# Designing a Minibinder for a Bacterial PBS Lyase

This site on a bacterial PBS lyase mixes aromatic and aliphatic side chains with charged ones across a largely helical surface. A binder must cover the greasy patches without leaving buried polar groups short of partners.

Target sequence: MSAQVAYLGTTVPDWVRELSSSDPLQRRLGAYALGEIGPAATEAMSDLAAALQDPVAFVRVWAAAALARVAPSGGESVTVLIAELGNELAFVRSLAAWHLGRLGPAFPGIEQALIPLRQLAGDKDPSVRVEAALALGMLEGKGAPPPELKSLCT

Starting binder, with 63 residues and two helices: SEKEDFEKLYKEARKKYLEALNKFEDAQFNKDASEEEYKRAEKEYQYFHGKFTFIRVLWFLLN

Folding the sequences together gives this model.
């Protein structure tokens, strides 16, 4: 019997089932867990992509972050995160900016986020402005932390 | 060393931020949450988000 890929004692298929829960908190947890498993959760790629259309904003953001970790080929994650920079809720805008910075300067299509992040640096919310500036710092490389600290930022 | 102390502070601040963020996300959709529970979760999120942000800004200013 081969070992199954799991997170917190729950397998990839079971976390995928959570992405279909009627409870958005369970959908968010499923997205988070699949992102923590990472590339070993490749079978969840299509379900995470579907969650990019979730009616709940933080589910969309966590699904985009998870999809980027599971299948780092996609402009879909960057496109969704950029869209959430315009969300009405400040904490969602901040979370989207934070995840964009975590993708790093080498992530495919990340350059599309630079102009939106510069616009976000003028946001009405002070925390959002600072988060945008931090994300730009991670993506443009100037003033980037040492390699040992850079791994902590991801 | 100062580098090791900074890495410890960064890791602790990130952990607290993510914990507070998750509680605040929970409060957005917990239909049984009281107004006081929502406000407490929001204040904790803002506090730990601010601390995590401060540590990251300090890093960029020192480099």
């Amino acid at each position: 019997m081969s070992a199954q890929v799991a997170y917190l004692g729950t397998t990839v298929p079971d976390w995928v089932r959570e992405l279909s829960s009627s409870d958005p908190l369970q959908r968010r947890l499923g997205a988070y867990a699949l992102g923590e498993i990472g590339p070993a959760a490749t079978e969840a790629m299509s379900d995470l992509a579907a969650a990019l259309q979730d009616p709940v904003a933080f589910v969309r953001v966590w699904a985009a972050a998870a999809l980027a970790r599971v299948a780092p080929s996609g402009g879909e994650s960057v496109t969704v995160l950029i869209a959430e920079l315009g969300n009405e809720l400040a904490f969602v805008r901040s979370l989207a900016a934070w995840h964009l910075g975590r993708l790093g300067p080498a992530f495919p299509g990340i350059e599309q986020a630079l102009i939106p992040l510069r616009q976000l640096a003028g946001d009405k919310d002070p925390s959002v402005r600072v988060e945008a500036a931090l994300a730009l710092g991670m993506l443009e490389g100037k003033g980037a932390p040492p390699p040992e600290l850079k791994s902590l930022c991801t | 060393s100062e580098k090791e102390d900074f890495e410890k502070l960064y890791k602790e601040a990130r952990k607290k931020y993510l914990e507070a963020l998750n509680k605040f996300e929970d409060a957005q959709f917990n239909k049984d949450a009281s107004e006081e529970e929502y406000k407490r979760a929001e204040k904790e999120y803002q506090y730990f988000h601010g601390k995590f942000t401060f540590i990251r800004v300090l890093w960029f200013l020192l480099n």

All structures and binding outcomes here are computed from modelled interfaces, not measured. Each trial changes the binder and is compared with the reference, the best design so far. Changes carry forward only where stated.

## Trial 1

Problem: Tyr17 rests on target Trp98, and Phe60 on target Leu134, Gly137 and Pro145. Is Tyr17 to Asn with Phe60 to Trp favourable or unfavourable for binding?

Solution: Unfavourable, the model predicts, and it cannot place the variant reliably. Lost aromatic packing or crowding by Trp could be responsible.

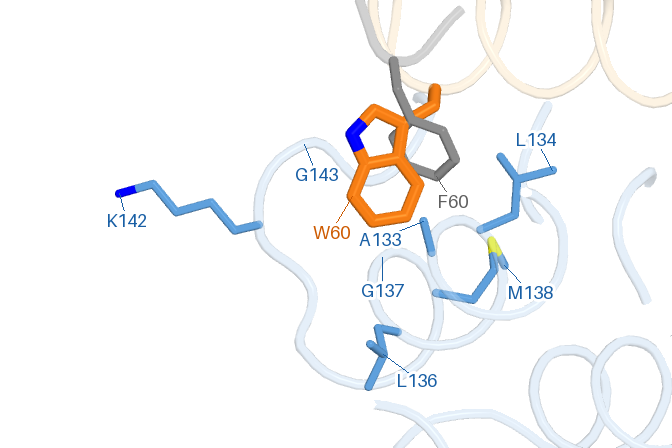
Phe60 (gray) to Trp (orange), laid onto the reference pose, with target residues including Leu134, Gly137 and Met138 in blue. In every panel, a dashed line is a polar contact in that particular model; the text follows the consensus of the predictions, so the two can differ.

## Trial 2

Problem: Asn22 grazes target Arg28, and Phe52 lies against target Trp98. Should Asn22 to Asp with Phe52 to Asn go into affinity maturation?

Solution: No; the pair is predicted to undermine binding. The pose is uncertain, and although taking a ring away from target Trp98 is a plausible cost, neither change is isolated.

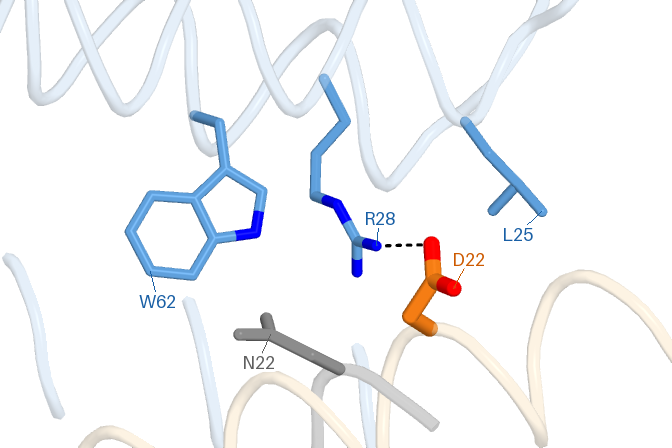
Asn22 to Asp, with target Leu25, Arg28 and Trp62.

## Trial 3

Problem: Val57 brushes target Leu134, while Trp59 has no consistent target partner. Is binding enhanced by Val57 to Tyr with Trp59 to Phe?

Solution: No, predicted binding is diminished, and no dependable pose emerges. Tyr may be too bulky, or Trp59 may support the binder's fold.

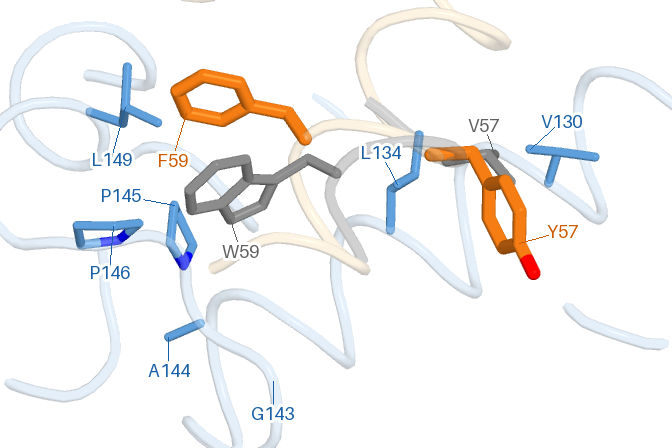
Val57 to Tyr and Trp59 to Phe, laid onto the reference pose, with target Val130, Leu134, Pro145 and Leu149.

## Trial 4

Problem: Leu18 touches target Trp62 and Trp98. For binding, is Leu18 to Ile an upgrade or a downgrade?

Solution: A predicted downgrade. The new contacts cannot be established, but Ile branches nearer the backbone, which may suit both the helix and these rings less well.

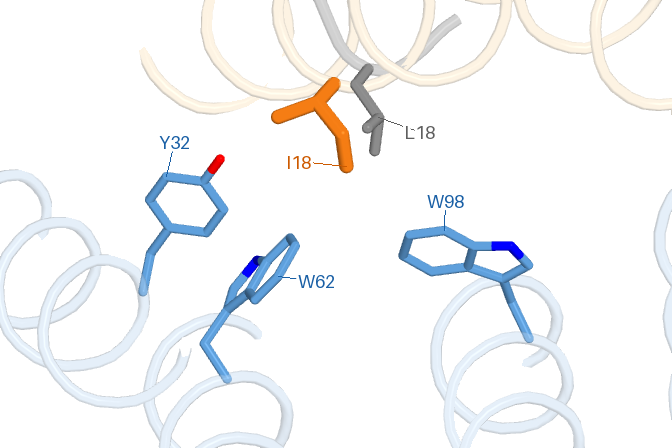
Leu18 to Ile, with target Tyr32, Trp62 and Trp98.

## Trial 5

Problem: Asn22 makes only glancing contact with target Arg28. Does Asn22 to Phe favour binding or disfavour it?

Solution: It strongly favours predicted binding, and the variant becomes the reference. Phe22 settles against target Arg28, Tyr32 and Trp62, probably covering surface that the small amide leaves open. Elsewhere, binder Arg14 gains a salt bridge to target Glu36, and binder His49 gains packing against target Glu131.

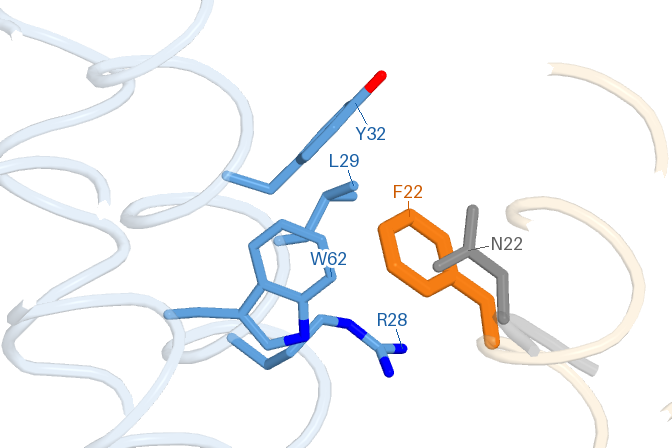
Asn22 to Phe, with target Arg28, Leu29, Tyr32 and Trp62.

## Trial 6

Problem: Leu21 touches target Phe91 and Leu95. Glu25 forms a salt bridge with target Arg28, hydrogen-bonds to target Trp62 and lies against target Phe58 and Phe91. Is Leu21 to Thr with Glu25 to Gln favourable or unfavourable?

Solution: Highly unfavourable for predicted binding. Thr21 loses target Leu95, while Gln25 loses target Trp62 and trades the salt bridge for a hydrogen bond. Binder His49 shifts its packing from target Glu131 to Ser127. Lost charge and lost hydrophobic contact may both contribute.

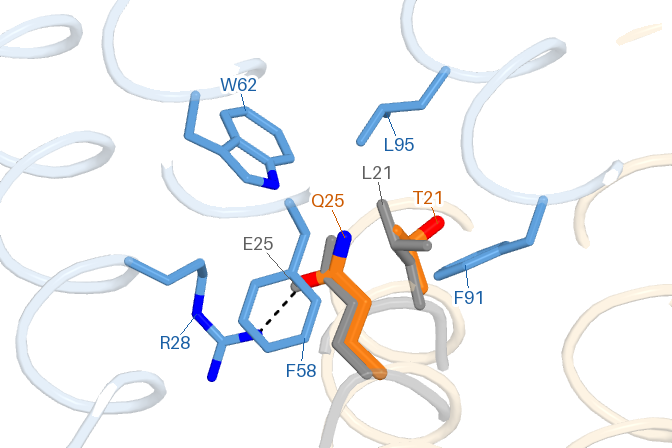
Leu21 to Thr and Glu25 to Gln, with target Arg28, Trp62, Phe91 and Leu95.

## Trial 7

Problem: Glu25 bonds with target Arg28 and Trp62, while Arg56 pairs with target Glu131 and touches target Leu134. Should Glu25 to Leu with Arg56 to Leu go into affinity maturation?

Solution: No; the pair is predicted to undermine binding severely, and the binder's placement is unclear. Leu can form neither salt bridge, a likely cause, though each change's share is unknown.

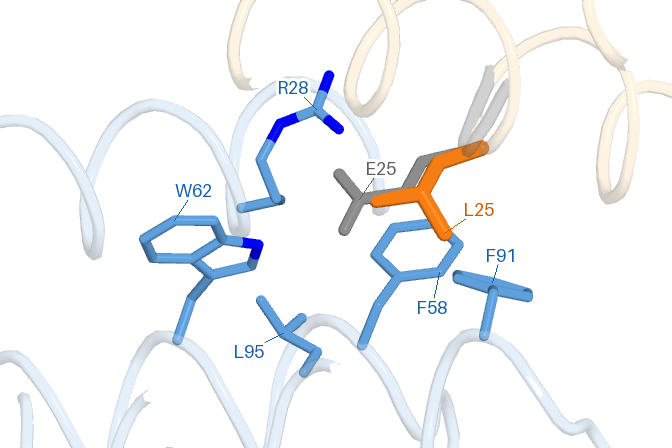
Glu25 to Leu, laid onto the reference pose, with target Arg28, Phe58, Trp62 and Phe91.

## Trial 8

Problem: Arg14 pairs with target Glu36 and sits near the positive charge of target Arg102. Is binding enhanced by Arg14 to Lys?

Solution: No, predicted binding is essentially unaltered. Lys14 loses the salt bridge, meets target Trp98 and stays near target Arg102. The bridge may be worth little, or the new packing may compensate.

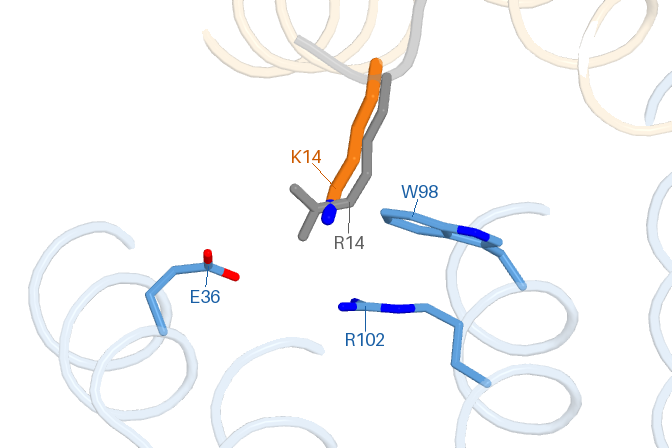
Arg14 to Lys, with target Glu36, Trp98 and Arg102.

## Trial 9

Problem: Arg56 forms a salt bridge with target Glu131 and leans on target Leu134. Is Arg56 to Lys an upgrade or a downgrade?

Solution: A downgrade in modelled binding. Lys56 keeps both contacts and adds target Trp98, while binder Thr53 gains a hydrogen bond to target Glu131. These contacts do not explain the decline; perhaps Arg's broad, flat charged group fits better.

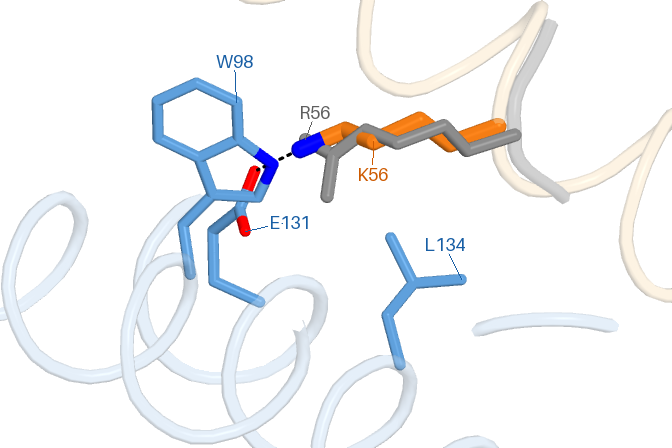
Arg56 to Lys, with target Trp98, Glu131 and Leu134.

## Trial 10

Problem: Leu58 makes no lasting contact with the target. Does Leu58 to Ile favour binding or disfavour it?

Solution: Neither, the prediction suggests. Ile58 also stays out of regular contact, which probably explains the tolerance.

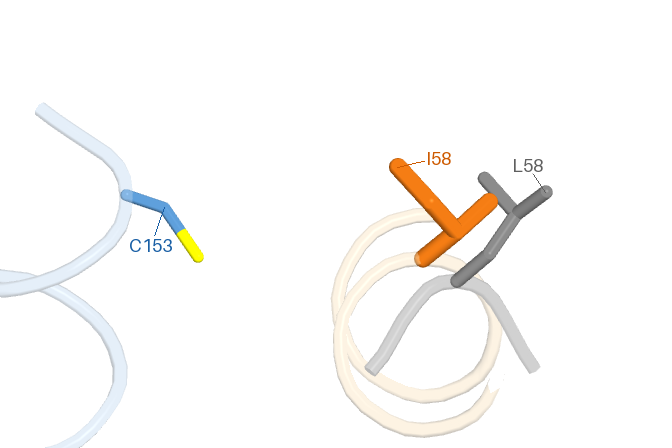
Leu58 to Ile, with target Cys153.

## Trial 11

Problem: Glu25 bonds with target Arg28 and Trp62 while lying against target Phe58 and Phe91. Is Glu25 to Asp favourable or unfavourable?

Solution: Highly unfavourable for computed binding. Asp25 keeps the salt bridge and target Phe58, but loses target Trp62 and Phe91. Charge alone seems insufficient: Glu's extra methylene probably lets it reach these partners together.

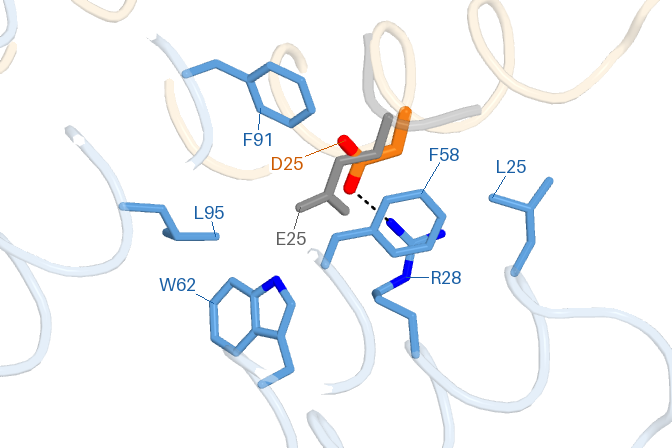
Glu25 to Asp, with target Arg28, Phe58, Trp62 and Phe91.

## Trial 12

Problem: Binder Gln28 touches target Phe91, and Thr53 touches target Val130 and Leu134. Should Gln28 to Asn with Thr53 to Leu go into affinity maturation?

Solution: Yes; the pair is predicted to boost binding, and both changes enter the reference. Asn28 keeps target Phe91, Leu53 lies against target Ser127, Val130 and Glu131, and binder Arg56 now reaches target Trp98. Leu's larger nonpolar surface may help, but neither change can be credited alone.

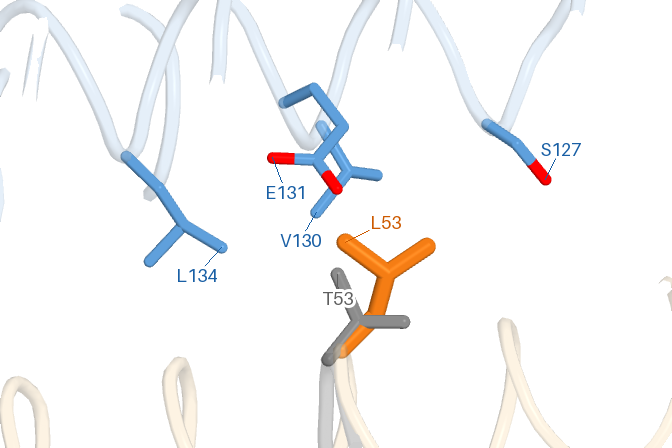
Thr53 to Leu, with target Ser127, Val130, Glu131 and Leu134.

## Trial 13

Problem: Asn30, in the binder's loop, has no regular target partner. Is binding enhanced by Asn30 to Tyr?

Solution: No, modelled binding is essentially unaltered. Tyr30 hydrogen-bonds to target Asp23 and touches target Leu25, but such peripheral contacts may only repay the cost of displacing water.

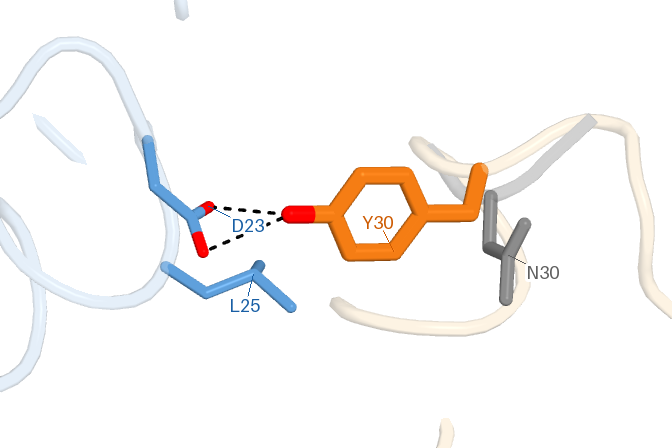
Asn30 to Tyr, with target Asp23 and Leu25.

## Trial 14

Problem: Leu21 sits against target Leu95. Is Leu21 to Tyr an upgrade or a downgrade?

Solution: A predicted downgrade. Tyr21 contacts target Trp62, Phe91 and Leu95, but binder Glu25 loses its hydrogen bond to that Trp. The larger ring may disturb a neighbouring interaction worth more than the added packing.

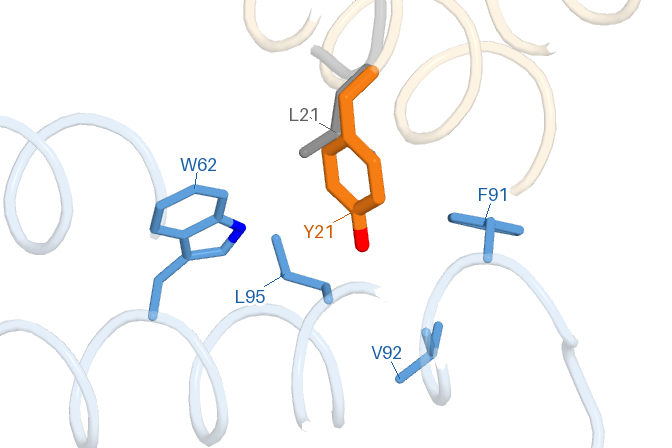
Leu21 to Tyr, with target Trp62, Phe91, Val92 and Leu95.

## Trial 15

Problem: Phe60 covers target Leu134, Gly137, Met138 and Pro145. Does Phe60 to His favour binding or disfavour it?

Solution: Neither, according to the model. His60 retains only target Gly137 and Pro145, suggesting that a smaller ring suffices here.

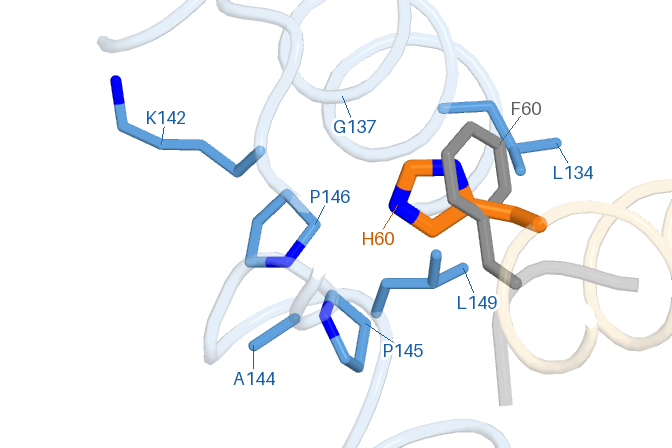
Phe60 to His, with target Leu134, Gly137 and Pro145.

## Trial 16

Problem: Phe29 meets target Pro24, Leu25, Val56 and Phe58, and Val57 meets target Leu134 and Leu149. Is Phe29 to Tyr with Val57 to Ile favourable or unfavourable?

Solution: Neither; the predicted effect looks neutral. Both positions keep their partners, and Ile57 adds target Val130. These conservative changes probably preserve the fit, though opposing effects could cancel.

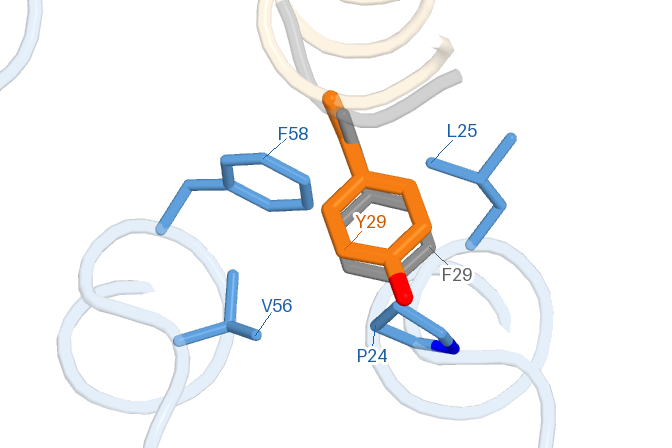
Phe29 to Tyr, with target Pro24, Leu25, Val56 and Phe58.

## Trial 17

Problem: Phe24 rests against target Phe91. Should Phe24 to Leu go into affinity maturation?

Solution: Optional; predicted binding seems unaffected, and the reference keeps Phe. Leu24 touches the same ring, so aromaticity appears unnecessary here.

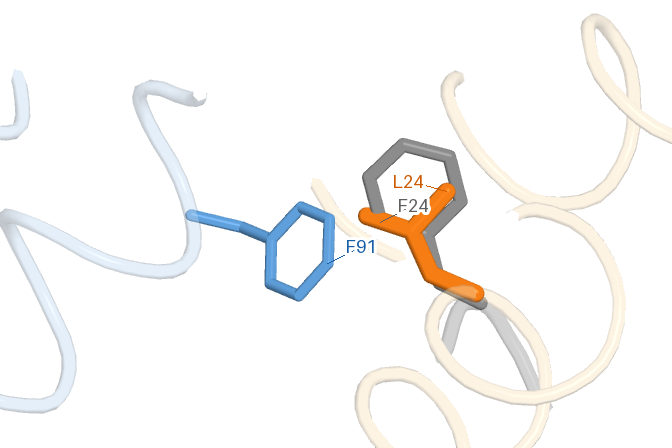
Phe24 to Leu, with target Phe91.

## Trial 18

Problem: Phe24 touches target Phe91, while Gln46 has no persistent target contact. Is binding enhanced by Phe24 to Leu with Gln46 to Asn?

Solution: No, computed binding is essentially unaltered. Leu24 keeps target Phe91, and Asn46 remains unengaged. Binder Phe29 loses target Val56, apparently at little cost.

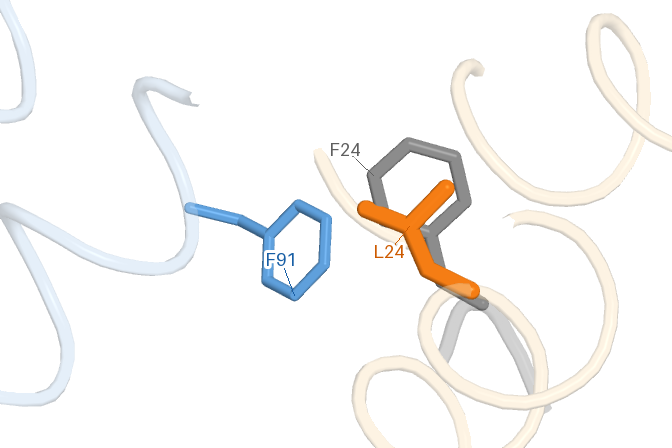
Phe24 to Leu, shown beside target Phe91.

## What the target wants

The best design comes from trial 12 and carries Asn22 to Phe, Gln28 to Asn and Thr53 to Leu. Its predicted binding is far better than the starting design's, and its interface is modelled with confidence.

Final sequence: SEKEDFEKLYKEARKKYLEALFKFEDANFNKDASEEEYKRAEKEYQYFHGKFLFIRVLWFLLN

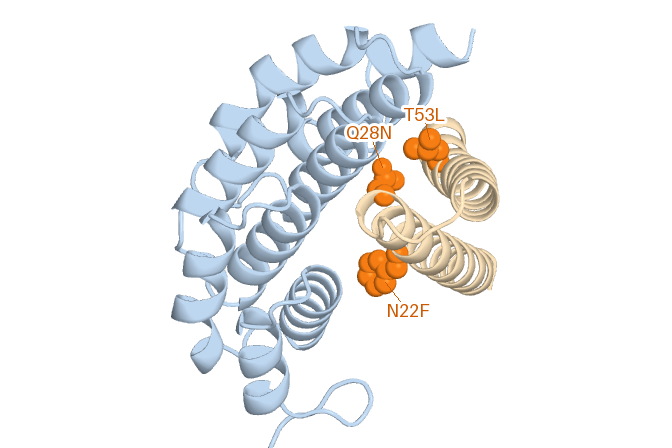
The final complex, with the target pale blue, the binder pale orange and the side chains that differ from the start as orange spheres.

On the binder's first helix, the predictions favour Phe22 against target Arg28, Tyr32 and Trp62, and Glu25, whose charge and length suit target Arg28 and Trp62 together. They prefer Leu to Ile at position 18, and Leu to Tyr at 21. On the second helix, they favour Arg over Lys at 56, facing target Glu131, and Leu53 near target Val130, though it is tested only alongside Asn28.

Binder positions 14, 24, 30, 58 and 60 each tolerate the single change tried, without predicted gain. The predictions discourage shortening Glu25. Less specifically, because the changes come in pairs, they discourage removing the charges at 25 and 56, replacing the Tyr17 and Phe52 rings on target Trp98 with Asn, and placing Tyr at 57 or Trp at 60. Added contacts alone do not ensure better predicted binding; a side chain's shape, reach and effect on its neighbours all appear to matter.